# Tuning a minibinder against a collagen XX domain

The starting design was an 89-residue helical minibinder set against a fibronectin type-III domain of the human collagen alpha-1(XX) chain.

Target sequence: PPRALTLAAVTPRTVHLTWQPSAGATHYLVRCSPASPKGEEEEREVQVGRPEVLLDGLEPGRDYEVSVQSLRGPEGSEARGIRARTPTLAP

Starting binder sequence: MSEEMEEAREELLKELEEEASPEERKKIKMVFEAMKDNPLMKSAVSIHLNMRRQMEAEASASEANRIMMRREKRAHIRRVREILLEMAH

In silico complex, binder last:
Amino acid sequence: PPRALTLAAVTPRTVHLTWQPSAGATHYLVRCSPASPKGEEEEREVQVGRPEVLLDGLEPGRDYEVSVQSLRGPEGSEARGIRARTPTLAP
Amino acid sequence: MSEEMEEAREELLKELEEEASPEERKKIKMVFEAMKDNPLMKSAVSIHLNMRRQMEAEASASEANRIMMRREKRAHIRRVREILLEMAH
Repeated sequence: PPRALTLAAVTPRTVHLTWQPSAGATHYLVRCSPASPKGEEEEREVQVGRPEVLLDGLEPGRDYEVSVQSLRGPEGSEARGIRARTPTLAP
Repeated sequence: MSEEMEEAREELLKELEEEASPEERKKIKMVFEAMKDNPLMKSAVSIHLNMRRQMEAEASASEANRIMMRREKRAHIRRVREILLEMAH
């Protein structure tokens, strides 16, 4: 699993995550979903080749669960999770 | 460090404008400059700088690796452009 998963920045609609590169990883699979979904909100997945990601399209003032999994071809690691809360919009 | 970051900011703006229509360029530049101190834009510039550093550090990397790095850079540029245009609306 990716180490040192960190919230580098959180804005009302985005989250910037960084983590320590995994030895041998070819890419990473990032999953993001609201911690308390309203109705049938779906989990989003993003694949990246670098140990950071900027997630956009988030709702202000919500809690999200984000996980990162290292991939080496067909082999995937266990995911590492972090919870992020977006700030509310300024009046 | 701010000197390197400012250079990365200027480079990112140029790349955002290269793939935009003339009308989109005006909106992109306006929002990009208005958001100079915004944390989202700081993150976008930081990511761009990190990609530039990686590409420089791995200049002798395999062609497949270089293609992947360029593809990721273009995806980042596209994502930032979309965010800026949404904000201009």

All structures and binding effects described here were computed, not measured.

The binder met the target with its third and fourth helices. Along helix 3, L40 rested on target T14 and L54, S43 hydrogen-bonded to target H16, I47 lay against target H16, E52 and L54, and N50 hydrogen-bonded to target E52. These target residues all belong to strands. Farther along the helix, M51 and Q54 reached R50 in a target loop. Helix 4 also met loops, with E72 at target G49 and R79 at target D56.

Each variant was built on and compared with the best design so far, called the parent.

## 1. L40Y

Binder L40, on helix 3, lay against target T14 and L54. Applied to this binder, L40Y was predicted to be detrimental to binding. The variant could not be placed on the target with confidence, so its contacts were uncertain. A tyrosine ring may be too bulky or too polar for the spot that leucine filled. The parent kept L40.

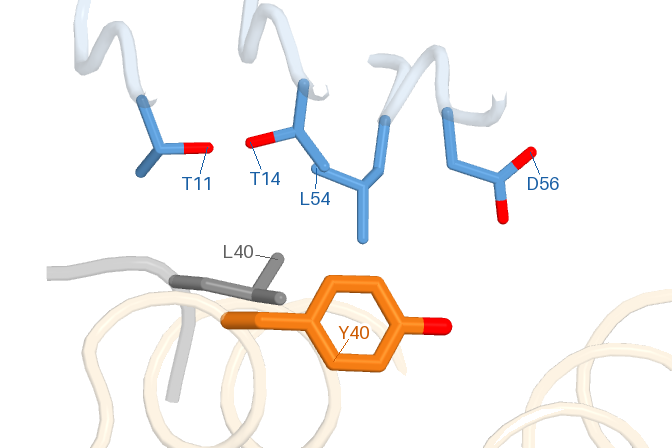
L40Y near target T11, T14, L54 and D56, with the old side chain in gray, the new one in orange and target residues in blue. These views use one predicted model apiece and draw its polar contacts as dashes; the text goes by what most predictions agree on, which may be fewer bonds.

## 2. E82R

Binder E82, on helix 4, had no consistent contact with the target. The E82R change helped predicted binding. The arginine formed a salt bridge with target D56. The replacement probably worked by removing a negative charge near that aspartate and supplying a positive one on a side chain long enough to reach it. This variant became the parent.

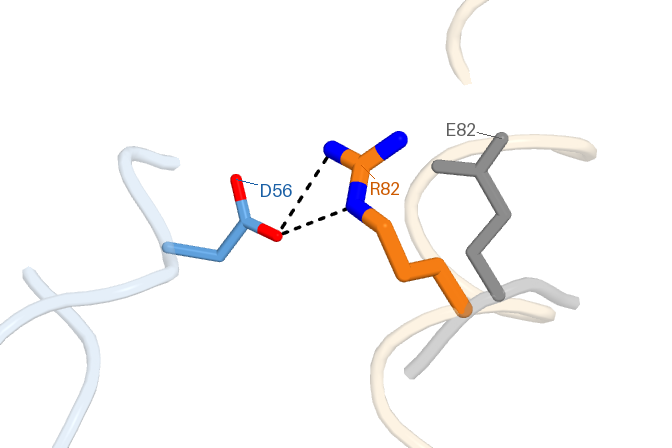
E82R shown with target D56.

## 3. E72K

On helix 4, binder E72 hydrogen-bonded to the backbone of target G49. With E72K introduced, binding was expected to weaken sharply. No reliable bound arrangement emerged. Lysine cannot accept a hydrogen bond as glutamate can, and its positive charge would sit near target R50, so the charge reversal plausibly turned attraction into repulsion. E72 was retained.

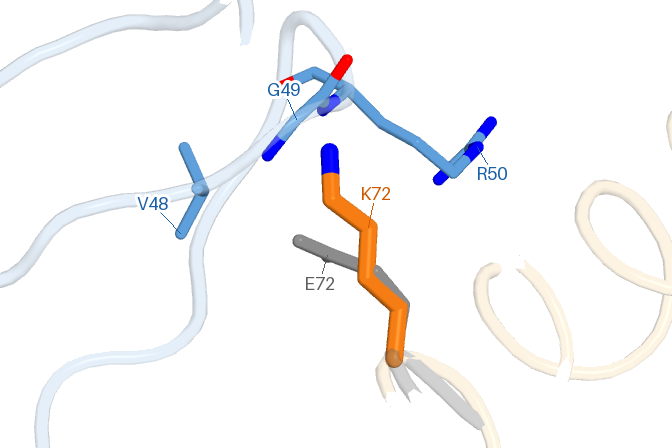
E72K laid onto the parent's pose, beside target V48, G49 and R50.

## 4. A44I

Binder A44, on helix 3, made no lasting contact with the target. Judging by the prediction, A44I seemed to help binding. The isoleucine only grazed target L54, which explains little by itself. A larger nonpolar side chain may have extended the hydrophobic surface between binder L40 and I47, each about a helical turn away. A44I was carried forward with E82R.

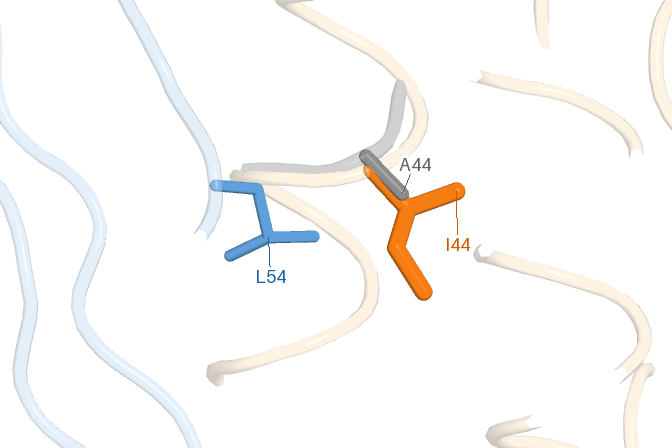
A44I shown with target L54.

## 5. Q54E

Binder Q54, on helix 3, leaned on target R50 and hydrogen-bonded to it. The Q54E variant's predicted affinity probably rose above the parent's. Glutamate, nearly the same shape as glutamine, formed a salt bridge with R50, and this charge pairing was the likely source of the gain. Binder M68 and M69 also came against target G49 and R50, respectively, while binder I47 lost touch with target L54. Q54E joined the parent.

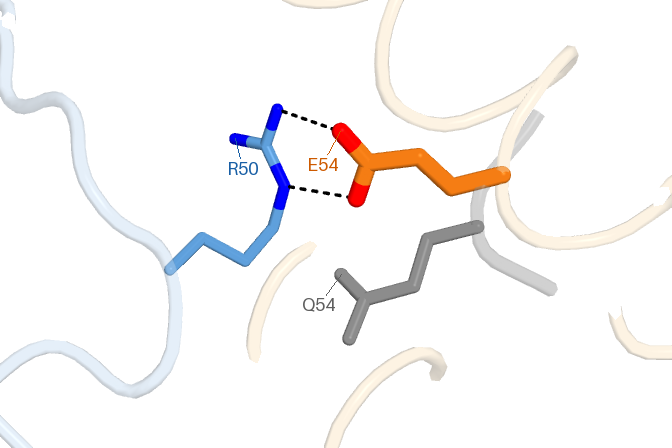
Q54E shown with target R50.

## 6. I47N

Binder I47, on helix 3, now rested on target H16 and E52. With I47N made, modelled binding was likely to be much poorer. The variant had no dependable position on the target. Histidine and glutamate are polar, but their ring face and carbon stem offer surfaces for nonpolar packing, which a shorter, polar asparagine would probably cover poorly. The parent kept I47.

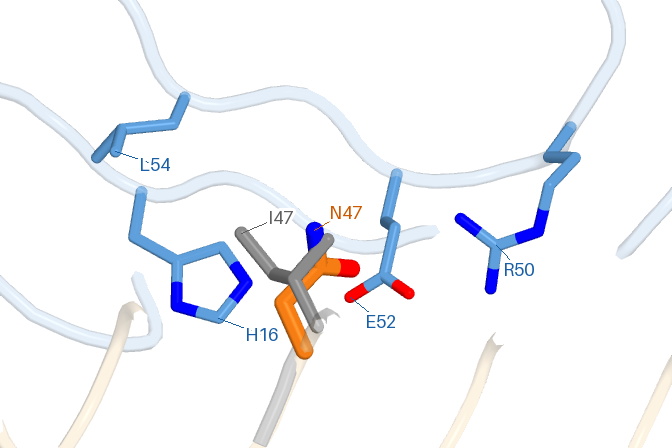
I47N laid onto the parent's pose, with target H16, R50, E52 and L54.

## 7. R82E

Binder R82 formed a salt bridge with target D56, and R82E restored the starting residue. In this parent, the replacement was predicted to be detrimental. Glutamate found no stable partner on the target. Binder R79 also lost its packing against target L54 and D56, as did binder M69 against target R50. Repulsion from D56 is a reasonable inference, consistent with variant 2. R82 stayed.

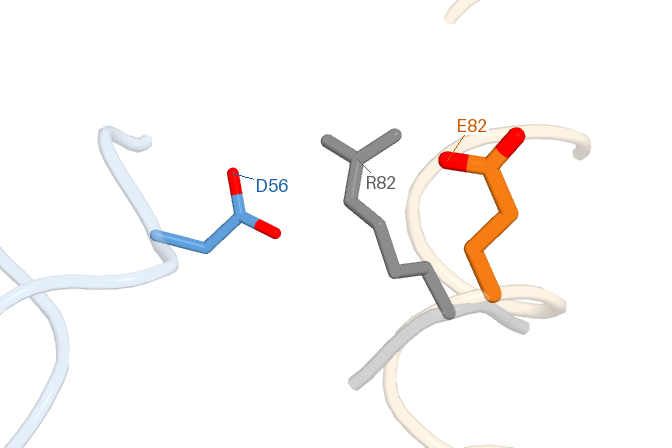
R82E shown with target D56.

## 8. I47P

Here proline replaced binder I47, which touched target H16 and E52. The I47P change badly hurt predicted binding. Proline still touched both residues, and binder I83 gained contact with target L54. However, the hydrogen bond from binder N50 to target E52 disappeared, along with the packing of binder L40 on target L54 and binder R79 on target D56. Proline lacks the backbone amide hydrogen that a helix relies on, so it probably distorted helix 3. The variant was set aside.

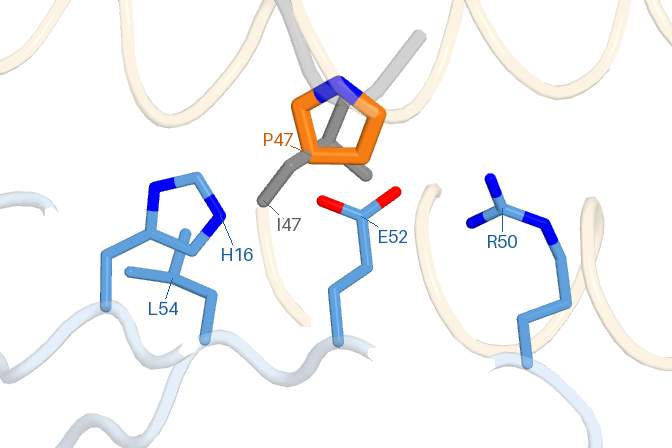
I47P among target H16, R50, E52 and L54.

## 9. R82N

This replacement put a neutral amide in place of binder R82, the salt-bridge partner of target D56. Once R82N was introduced, binding was expected to weaken. Asparagine held no steady contact with the target. Binder I47 regained target L54, while binder M69 lost target R50. Since asparagine carries no repelling charge, the result suggests that arginine contributed an attraction of its own. The parent was unchanged.

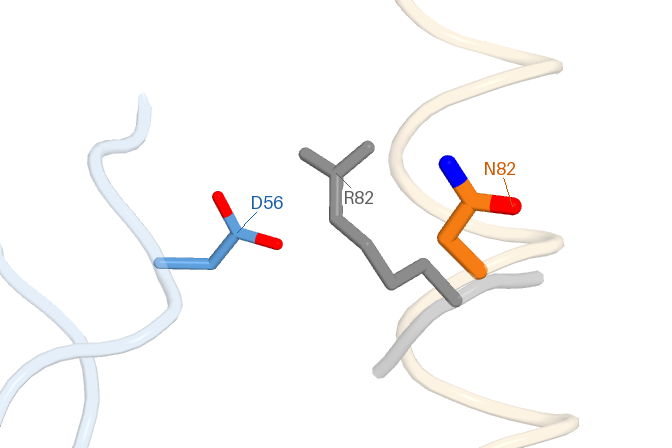
R82N shown with target D56.

## 10. S43E

Binder S43, on helix 3, sat against target H16 and hydrogen-bonded to it. In the prediction, S43E seemed to hurt binding severely. No trustworthy model of the complex resulted. Glutamate can pair with histidine in principle, but where a small serine already reached H16, there may have been no room for a longer, charged side chain. S43 was kept.

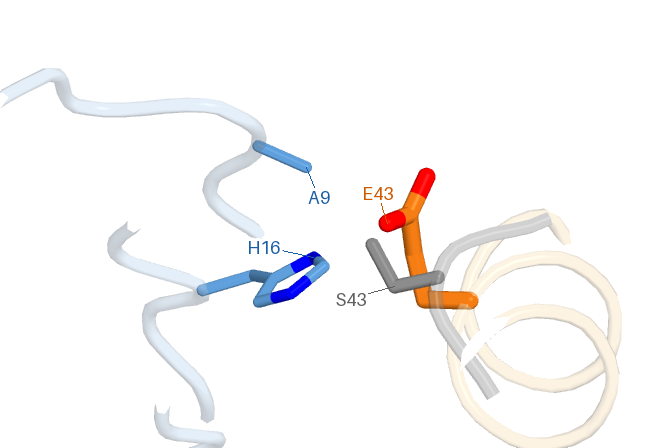
S43E beside target A9 and H16.

## 11. E72F

In this parent, binder E72 lay against target V48 and R50 while hydrogen-bonding to the backbone of target G49. The E72F variant's computed affinity probably sank far below the parent's. Its placement on the target was uncertain. Phenylalanine offers packing surface but has neither a charge nor a side-chain oxygen, so it presumably could not hold this loop as glutamate did. The replacement was dropped.

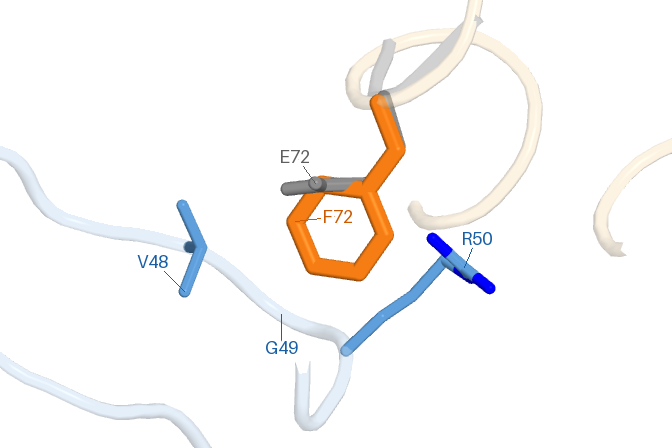
E72F laid onto the parent's pose, near target V48, G49 and R50.

## 12. I47M

Binder I47, in contact with target H16 and E52, was exchanged for another nonpolar residue. With I47M made, predicted binding was likely to be poorer. Methionine kept both contacts and also reached target V53 and L54, so the contacts alone do not explain the result. Its flexible chain may cost more to hold still than compact, branched isoleucine. The penalty was milder than for asparagine or proline, but I47 remained.

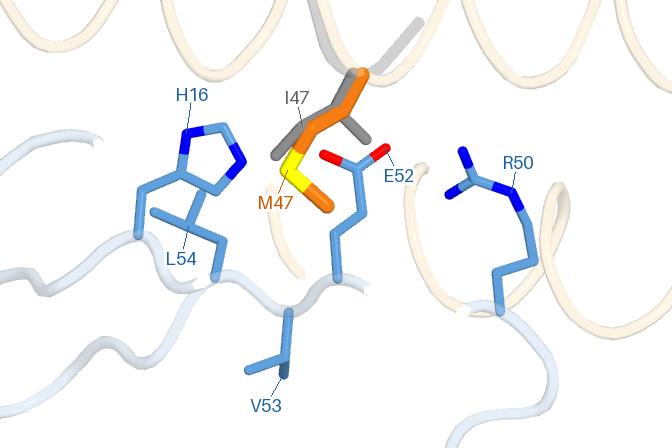
I47M among target H16, R50, E52, V53 and L54.

## 13. R82S

Serine took the place of binder R82, which paired with target D56. Applied to the parent, R82S was predicted to be detrimental to binding. Serine made no persistent target contact, probably because it is both short and uncharged. Binder I47 and E54 gained packing on target L54 and R50, respectively, and binder M69 lost its contact with R50. These shifts apparently did not make up for the salt bridge, and R82 was retained.

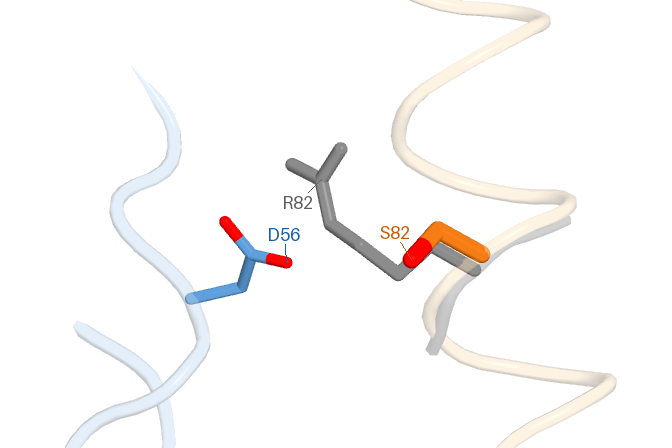
R82S shown with target D56.

## 14. E72L

Leucine replaced binder E72, which touched target V48 and R50 and bonded to the G49 backbone between them. The E72L change greatly hurt modelled binding. The variant settled into no convincing pose. Leucine is much closer to glutamate in size than phenylalanine is, which points to lost polar chemistry, more than bulk, as their shared problem. The parent kept E72.

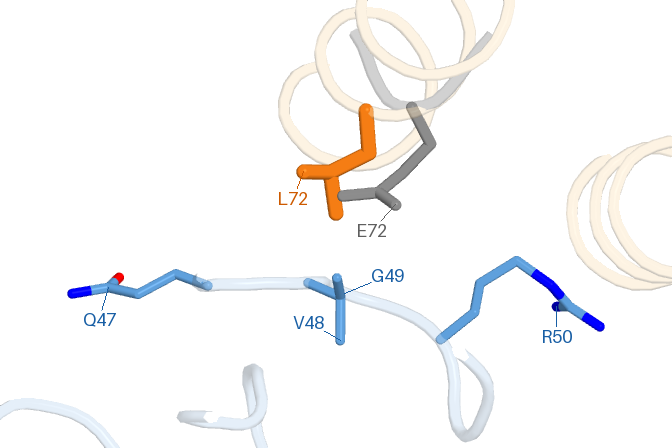
E72L beside target Q47, V48, G49 and R50.

## 15. I83L

Binder I83, on helix 4, rested against target D56. With its isomer introduced through I83L, binding was expected to weaken greatly. Leucine still touched D56, but binder M69, E72 and R79 lost their packing on target R50, V48 and D56, respectively. All of these losses lay along helix 4, so moving the side chain's branch point may have altered how that helix sat. The replacement was not carried forward.

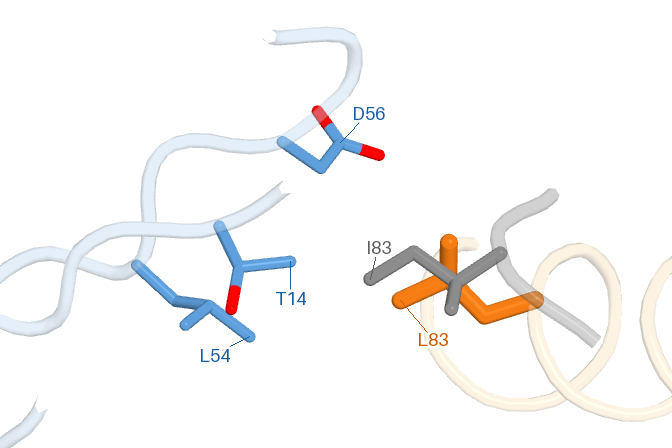
I83L near target T14, L54 and D56.

## 16. M51Q

Binder M51, on helix 3, lay against target R50. As modelled, M51Q seemed to hurt binding. Glutamine kept that contact and binder E54 added packing on R50, but binder M69 and E72 no longer packed there, and binder M68 lost target G49. Methionine's nonpolar chain may be better than an amide at seating the arginine among these neighbours. M51 stayed.

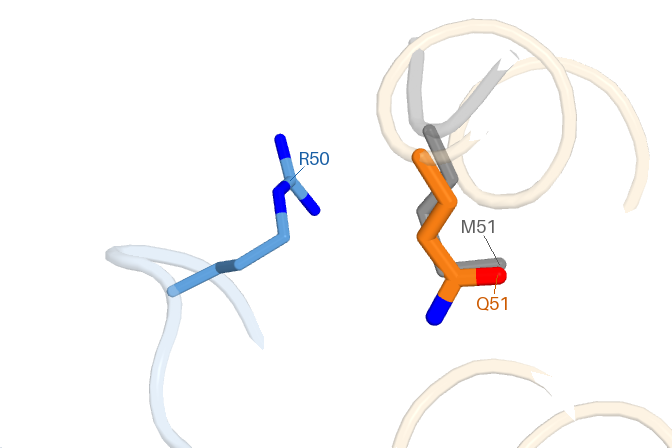
M51Q shown with target R50.

## 17. R82V

This variant exchanged binder R82, the charge partner of target D56, for a small nonpolar residue. The R82V variant's predicted affinity probably fell below the parent's. Valine only brushed D56. Binder R79 lost its packing on target L54 and D56, and binder M69 lost target R50. As with glutamate, asparagine and serine, the missing salt bridge is the simplest explanation. The parent was unchanged.

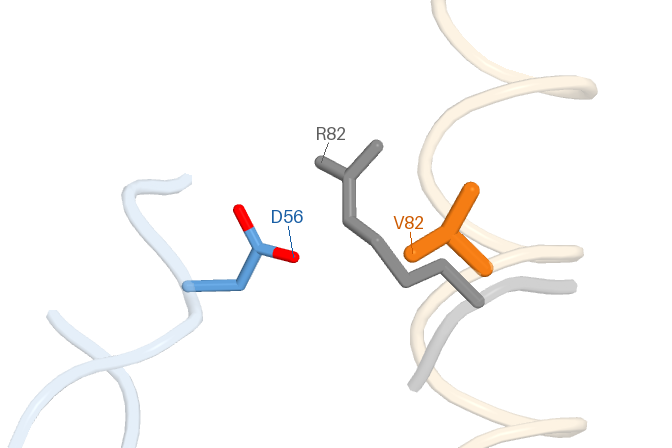
R82V shown with target D56.

## 18. E72Q

Binder E72, set against target V48 and R50 and hydrogen-bonded to the target G49 backbone, was replaced by its neutral counterpart. With E72Q made, computed binding was likely to be far poorer. Glutamine touched G49 and R50 but lacked the hydrogen bond. Binder M68, M69 and R79 also lost their packing on target G49, R50 and D56, respectively. Because glutamine preserves the shape, the carboxylate itself was probably what mattered. E72 was kept.

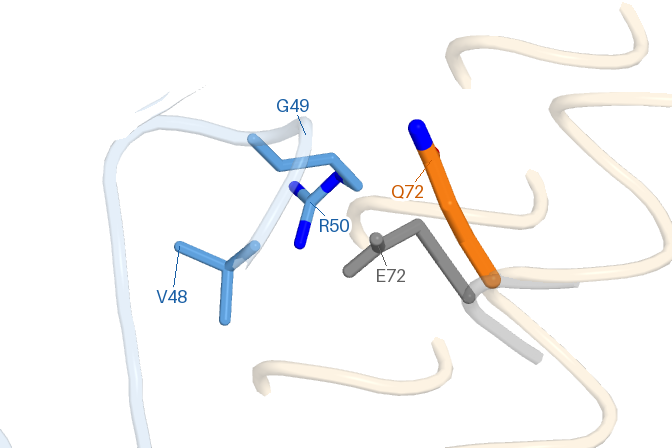
E72Q beside target V48, G49 and R50.

## What this target wants from a binder

The best design was variant 5, carrying A44I/Q54E/E82R. It was predicted to bind far better than the starting design, and its interface was modelled with confidence.

Final binder sequence: MSEEMEEAREELLKELEEEASPEERKKIKMVFEAMKDNPLMKSIVSIHLNMRREMEAEASASEANRIMMRREKRAHIRRVRRILLEMAH

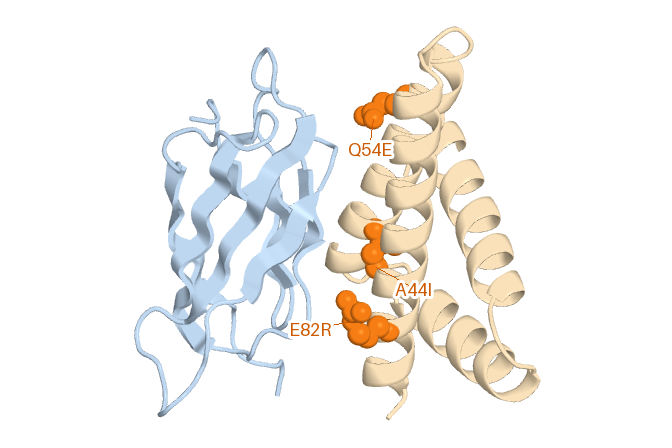
The whole final complex, with the target in pale blue, the binder in pale orange and the side chains that differ from the start as orange spheres.

At the target's loops, the predictions favor complementary charges. Binder position 72 called for glutamate, bonded to the target G49 backbone beside R50, and every alternative tried there carried a large predicted penalty. Glutamate at binder position 54 paired with target R50, while arginine at position 82 joined binder R79 in forming salt bridges with target D56.

Over the strands, they favor closely fitted binder side chains: leucine at 40 against target T14 and L54, a small serine at 43 for target H16, and isoleucine at 47 over target H16 and E52. Isoleucine was also preferred at binder positions 44 and 83, and methionine at 51. Binder N50, M68, M69 and R79 contributed contacts but were never varied.

The predictions argue against removing or reversing the charges at binder positions 72 and 82, placing tyrosine at 40 or glutamate at 43, putting polar amides at 47 or 51, and interrupting helix 3 with proline. Even the conservative I47M and I83L lowered predicted binding, so neither similar chemistry nor added contacts should be taken as a sign of a better fit.